User: The target is the quinol monooxygenase YgiN from Pseudomonadota: MNTSATERFVSLVGTYEIDPLDAAAFARIATASVDQIAGKPGCLYYSASQDLKQANVFHLTEGWATQEALDAHLSSPDFLTMLEQAFTLRIVRRDIYVSESAGRTLLG

The starting nanobody, numbered sequentially along its chain: QVQLVESGGGLVQAGGSLRLSCAASGRTFVFQAFGWFRQAPGKEREFVAAIGPSGKKRYYADSVKGRFTISRDNAKNTVYLQMNSLKPEDTAVYYCAASDNHIRDPYDEEEYDYWGQGTQVTVSS

Predicted structure:
């Protein structure tokens, strides 16, 4: 087992393709949530980005210290409220992957 | 890759109650909306109820309003259908369904991406 527990973490990568008519609304929902989510217990990083080639495509990149921290976030009332708001929009495609990482090293 | 498993069906007398459960596998439960549909012998499958990710938005077919309640427990990855005041016409196979996308028309089966195998409910007169 890796003895450096602070190096292990859970990575979540999500890609959302939104109907172009709803893309601005999705961007506003994502923007409103970023600082609140980044401050949650166990959140190592949280980023929401708009794809440079497809303005209606959004990427989420998240790091969580433990699976328990991610699960607590995904069950939280504030996250579920934001998710319900996003669910009023036309989501064409949603791909969400969770990975366990042995660690990461800063190169710059 | 979501698997849905219904349970709680059975035989009940008219006026009785049953609670159906739908256990979902995987880690995507919180991102999904869920629905219940039913199919009586010789009839087309019909919408019963639906619930959004937060549990606040709920939809019911007119035939079950006031008698059935849909709910979800995100900690247990489970959706419930509480069925009260059951009638013989409620006899059907009940199916749980899940959608990765939001549901604009809960009656439209094409909005649901995953389906369970169903559980039989039989209401005797």
């Amino acid at each position: 087992m890796n003895t450096s527990a602070t190096e292990r973490f859970v990575s979540l990568v999500g890609t959302y393709e939104i109907d172009p008519l709803d893309a601005a609304a999705f961007a506003r929902i994502a923007t409103a949530s970023v600082d609140q989510i980044a401050g949650k217990p166990g959140c190592l990083y949280y980023s929401a980005s708009q794809d440079l080639k497809q303005a209606n495509v959004f990427h989420l990149t998240e790091g969580w210290a433990t699976q328990e921290a991610l699960d607590a976030h995904l069950s939280s009332p504030d996250f579920l409220t934001m998710l319900e708001q996003a669910f009023t929009l036309r989501i064409v495609r949603r791909d969400i992957y969770v990975s366990e990482s042995a660690g990461r090293t800063l190169l710059g | 890759q979501v698997q849905l498993v219904e349970s709680g069906g059975g035989l009940v007398q008219a006026g009785g109650s049953l609670r159906l459960s739908c256990a979902a596998s995987g880690r995507t439960f919180v991102f999904q909306a869920f629905g219940w549909f039913r199919q009586a012998p010789g009839k087309e499958r019909e919408f019963v109820a639906a619930i959004g990710p937060s549990g606040k938005k709920r939809y019911y077919a007119d035939s079950v309003k006031g008698r059935f309640t849909i709910s979800r427990d995100n900690a247990k990855n489970t959706v419930y259908l509480q069925m009260n005041s059951l009638k013989p016409e409620d006899t059907a196979v009940y199916y749980c369904a899940a959608s990765d996308n939001h549901i604009r028309d809960p009656y439209d089966e094409e909005e649901y991406d995953y389906w369970g195998q169903g559980t039989q409910v039989t209401v005797s007169s």

All structures and changes in binding here are predictions, not measurements.

What does H102G do in the first trial?

Model: His102, in the binder's CDR3, lies against target Phe87, Thr88, Leu89 and Arg90. The edit is expected to help, and this design becomes the parent for further edits. Gly102 only grazes Phe87, but binder Arg104 gains a hydrogen bond to the Leu89 backbone. Removing the ring may let the loop settle differently.

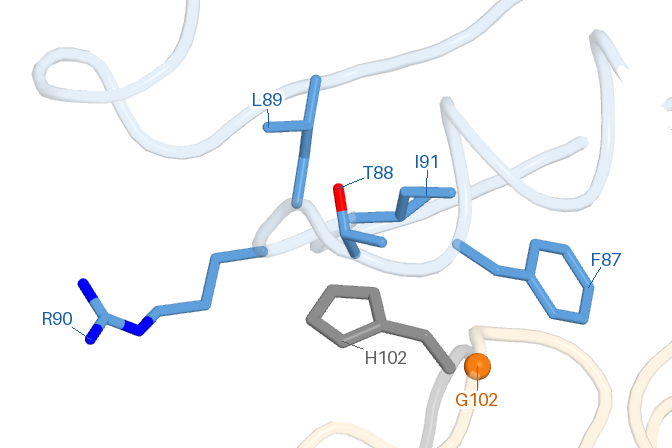
H102G beside target Phe87 to Ile91, with the old side chain gray, the new residue orange and the target blue. These views use one predicted model apiece and draw its polar contacts as dashes; the text follows the consensus of the predictions, so the two can differ.

User: What about K57T+R104Q?

Model: Lys57 in CDR2 touches target Glu84, while Arg104 bonds to the target's Leu89 backbone and rests against its Arg90. The pair ranks higher and is kept. Thr57 adds hydrogen bonds to Glu84, Gln104 preserves the arginine's contacts, and binder Phe31 gains contact with target Ile96. Either the new bonds or less repulsion from Arg90 could be responsible.

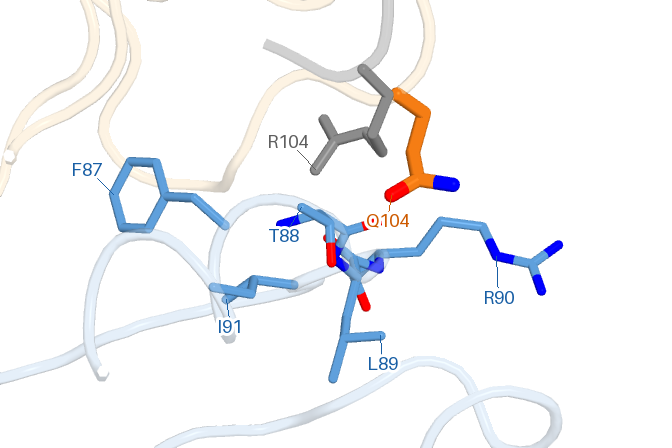
R104Q with target Phe87 to Ile91.

User: And P53I+S99D?

Model: Pro53 in CDR2 sits against target Leu83, Glu84 and Phe87, and Ser99 in CDR3 just brushes Phe87. This variant is expected to be a much weaker binder, so the parent stays. It cannot be placed reliably on the target, leaving no contacts to show which edit is at fault.

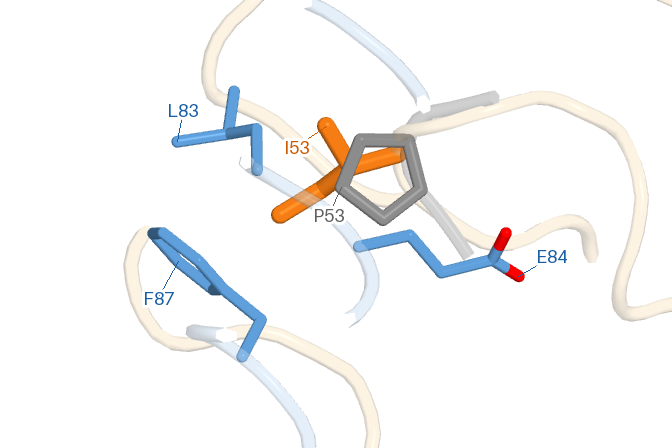
P53I with target Leu83, Glu84 and Phe87.

User: How does N101D fare?

Model: Asn101 in CDR3 contacts target Ile91. The edit is expected to hurt badly and is dropped. No dependable complex emerges, and charge offers no easy explanation, since an acid might seem suited to the nearby target Arg93 and Arg94.

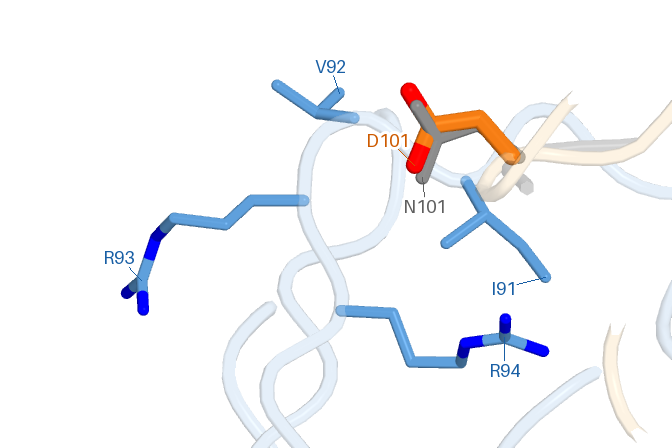
N101D with target Ile91 to Arg94.

User: What happens with G52Q?

Model: Gly52 in CDR2 makes only glancing contact with target Glu84. The variant ranks far lower than the parent and is discarded. Its binding position is uncertain, though there may simply be no room for a side chain here.

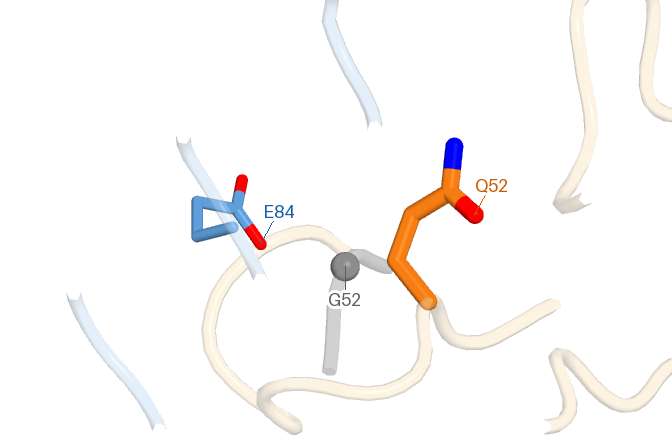
G52Q with target Glu84.

User: And A33Y?

Model: Ala33 in CDR1 rests on target Phe87. The tyrosine version is expected to be a weaker binder and is not kept. Tyr33 still meets Phe87, but binder Phe31 shifts onto target Leu83, losing Ile96 and its backbone hydrogen bond with Arg94. Binder Thr57 also loses a bond to target Glu84, while Gln104 gains one to the Phe87 backbone. The bulky ring probably displaces its neighbours.

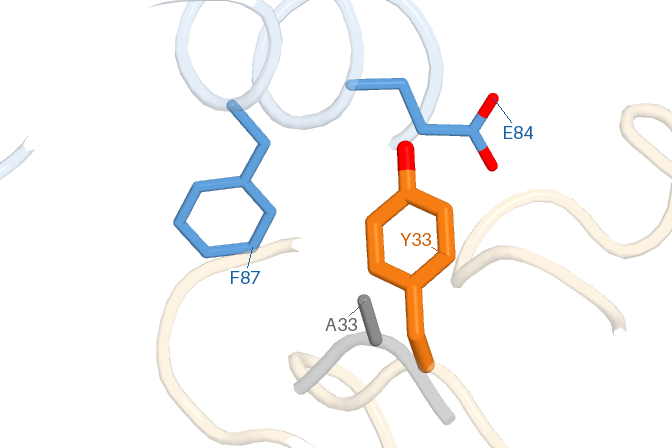
A33Y with target Glu84 and Phe87.

User: What does F31L+G102E do?

Model: Phe31 in CDR1 nestles among target Leu74, Phe79 and Ile96 and has a backbone hydrogen bond with Arg94. Binder Gly102 skims target Phe87. Together the edits are expected to hurt greatly, and the parent stands. With no trustworthy structure, lost aromatic packing and crowding at 102 are both only possibilities.

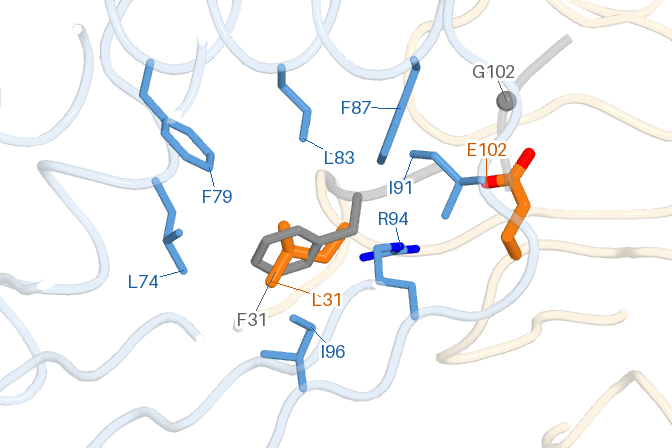
F31L+G102E with target residues including Leu74, Phe79, Phe87 and Ile96.

User: How about A33Y+S54Y?

Model: Binder Ala33 touches target Phe87, and Ser54 in CDR2 lies against target Leu80 and hydrogen-bonds to Glu84. The pair ranks far lower and is rejected. The complex is unresolved, but A33Y alone costs less, which suggests that a large ring at 54 adds to the damage.

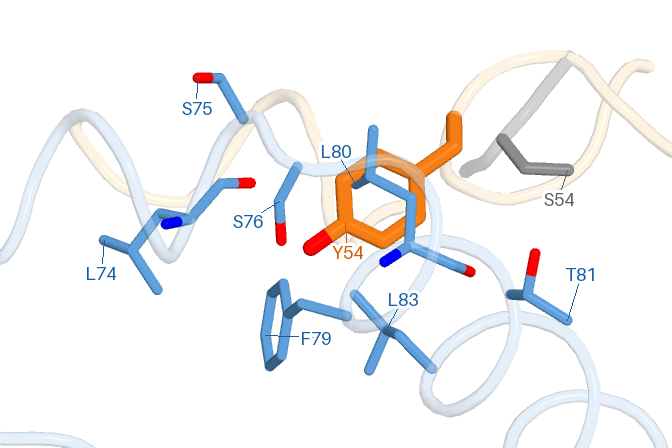
S54Y, laid onto the parent's pose, with target residues including Phe79, Leu80 and Thr81.

User: And P53V?

Model: Binder Pro53 contacts Leu83, Glu84 and Phe87 on a target helix. Valine is expected to hurt, so proline stays. Val53 reaches the same residues, yet binder Ala33 loses Phe87, and binder Phe31 loses both target Ile96 and its bond with Arg94. Proline's rigidity may help hold the neighbouring CDR1 in place.

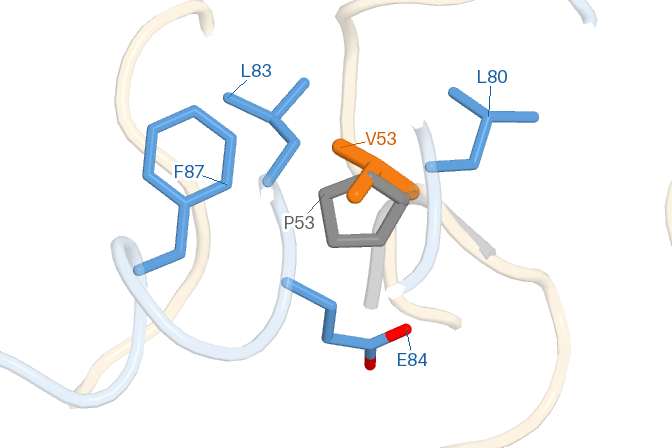
P53V with target Leu80, Leu83, Glu84 and Phe87.

User: What comes of F31Q+N101Y+I103V?

Model: Binder Phe31 occupies the target's Leu74, Phe79 and Ile96 patch. In CDR3, Asn101 touches target Ile91 and Ile103 grazes target Phe87. The result is expected to be a weaker binder and is set aside. Gln31 leaves the patch for target Leu83 and hydrogen-bonds to Arg94, Tyr101 leans on Arg94, and Val103 has no lasting contact. Binder Val30 gains target Ser75, but binder Asp100 loses its salt bridge to Arg94. The lost packing and bridge are plausible causes, though no single edit can be blamed.

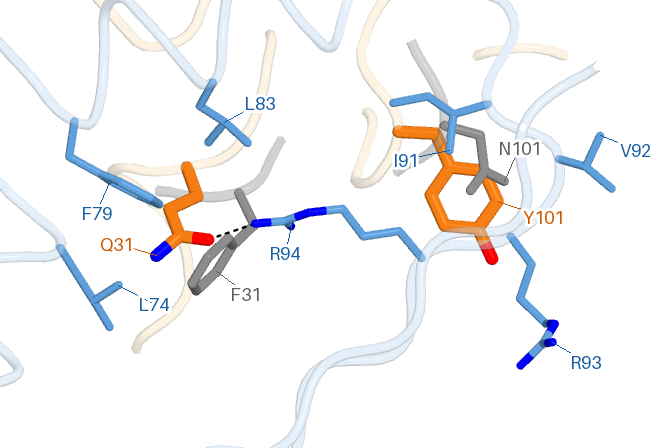
F31Q+N101Y with target residues including Leu74, Phe79, Leu83 and Arg94.

User: What about S54H+N101I?

Model: Binder Ser54 contacts target Leu80 and bonds to Glu84, while binder Asn101 meets target Ile91. This design ranks lower, leaving the parent unchanged. His54 adds contact with target Thr81 and keeps the backbone bond with Glu84, but the side-chain bond disappears. Ile101 still touches Ile91. Losing the serine hydroxyl may be the cost, although the trial does not separate the edits.

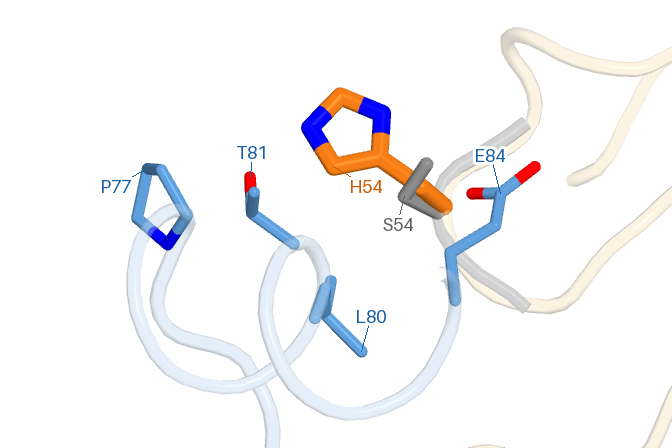
S54H with target Pro77, Leu80, Thr81 and Glu84.

User: And N101R?

Model: Binder Asn101 touches only target Ile91. Arginine is expected to help and joins the parent. It forms a backbone-to-backbone hydrogen bond with Ile91 and extends its packing to target Val92, although binder Asp100 loses a backbone bond with target Arg94. Its long, flexible chain may lie along this edge of the target in a way that aspartate, tyrosine and isoleucine cannot.

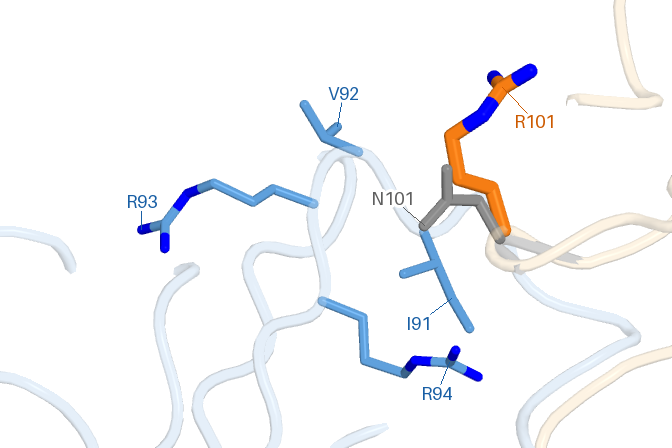
N101R with target Ile91 to Arg94.

User: How does G102P+Q104E fare?

Model: Binder Gly102 brushes target Phe87, and Gln104 bonds to the target's Thr88 backbone while touching its Leu89 and Arg90. The variant is expected to be a far weaker binder and is dropped. It has no reliable placement to explain why, but proline may forbid a loop shape that glycine allows.

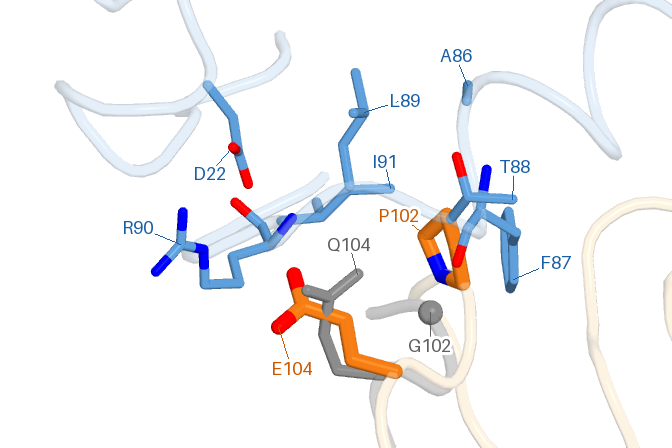
G102P+Q104E, laid onto the parent's pose, with target Asp22 and Ala86 to Ile91.

User: What does T28S+K56A do?

Model: Thr28 in CDR1 has no persistent target contact, and Lys56 in CDR2 only skims target Thr81 and Glu84. The pair ranks higher and is carried forward. Ser28 still makes no lasting contact and Ala56 just reaches Glu84, so the contacts do not explain the gain.

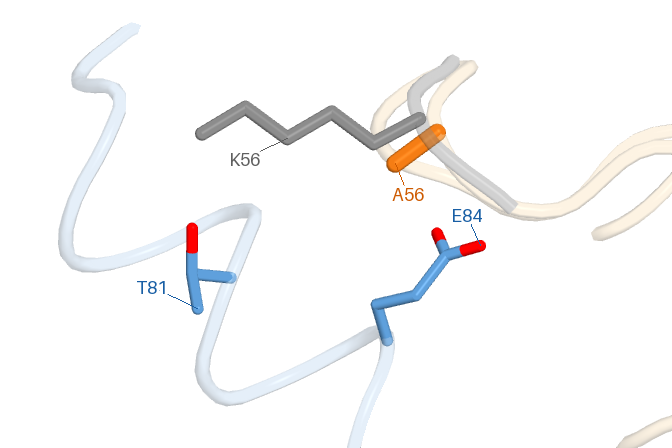
K56A with target Thr81 and Glu84.

User: And T57R+I103L+Q104F?

Model: Binder Thr57 hydrogen-bonds to target Glu84, Ile103 grazes target Phe87, and Gln104 bonds to the target's Thr88 and Leu89 backbones beside Arg90. This design is expected to be a stronger binder and becomes the parent. Arg57 lies against Glu84 and Thr88, Leu103 forms a backbone-to-backbone hydrogen bond with Phe87, and Phe104 covers Leu89 and Arg90. Broader packing and the new bond may outweigh the lost hydrogen bonds, but the credit belongs to the set.

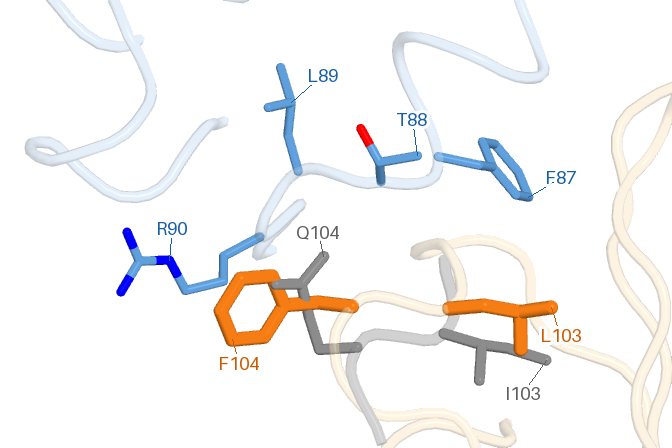
I103L+Q104F with target Phe87 to Arg90.

User: What about D100S?

Model: Asp100 in CDR3 rests against target Arg94 in a salt bridge. The edit is expected to hurt and is not kept. Ser100 has only a backbone hydrogen bond with Arg94. Binder Phe31 gains contact with that arginine, but binder Arg101 loses its packing against target Ile91 and Val92. The charge pair probably anchors this stretch of the loop.

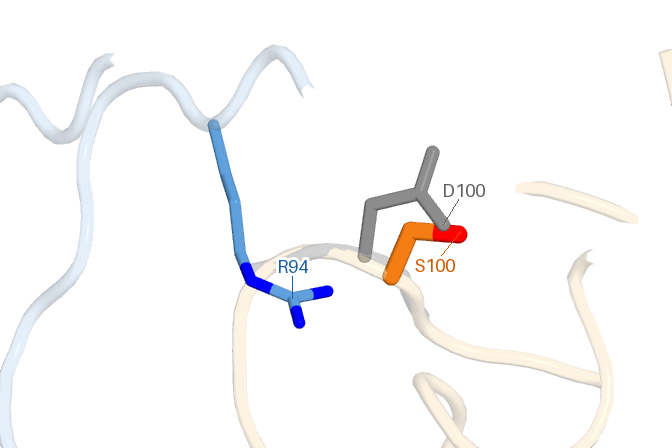
D100S with target Arg94.

User: Which design is best overall, and what does this target want from a binder?

Model: The best carries T28S+K56A+K57R+N101R+H102G+I103L+R104F and ranks far higher than the start, with a confidently predicted interface: QVQLVESGGGLVQAGGSLRLSCAASGRSFVFQAFGWFRQAPGKEREFVAAIGPSGARRYYADSVKGRFTISRDNAKNTVYLQMNSLKPEDTAVYYCAASDRGLFDPYDEEEYDYWGQGTQVTVSS

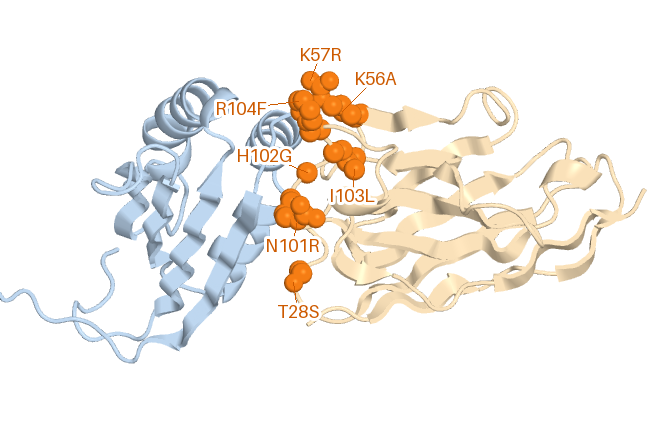
The whole final complex, with the target pale blue, the binder pale orange and side chains that differ from the start as orange spheres.

The predictions favor an aromatic Phe31 in the target's hydrophobic Leu74, Phe79 and Ile96 patch, and an acidic Asp100 paired with its Arg94. Against the target helix running from Leu80 to Phe87, they favor compact binder residues: Ala33, Gly52, a rigid Pro53, and Ser54 with its hydroxyl bonded to target Glu84.

Along the target's Phe87 to Arg93 stretch, the preferred CDR3 has a long Arg101 and a minimal Gly102. Leu103 and Phe104 add backbone bonding and packing there, though they are supported only as a set with Arg57.

The predictions argue against bulk at binder positions 33, 52 and probably 54, aspartate at 101, and replacing Pro53 or Asp100. Replacing Phe31, or putting glutamate or proline at 102, also looks risky, although those edits appear only in combinations.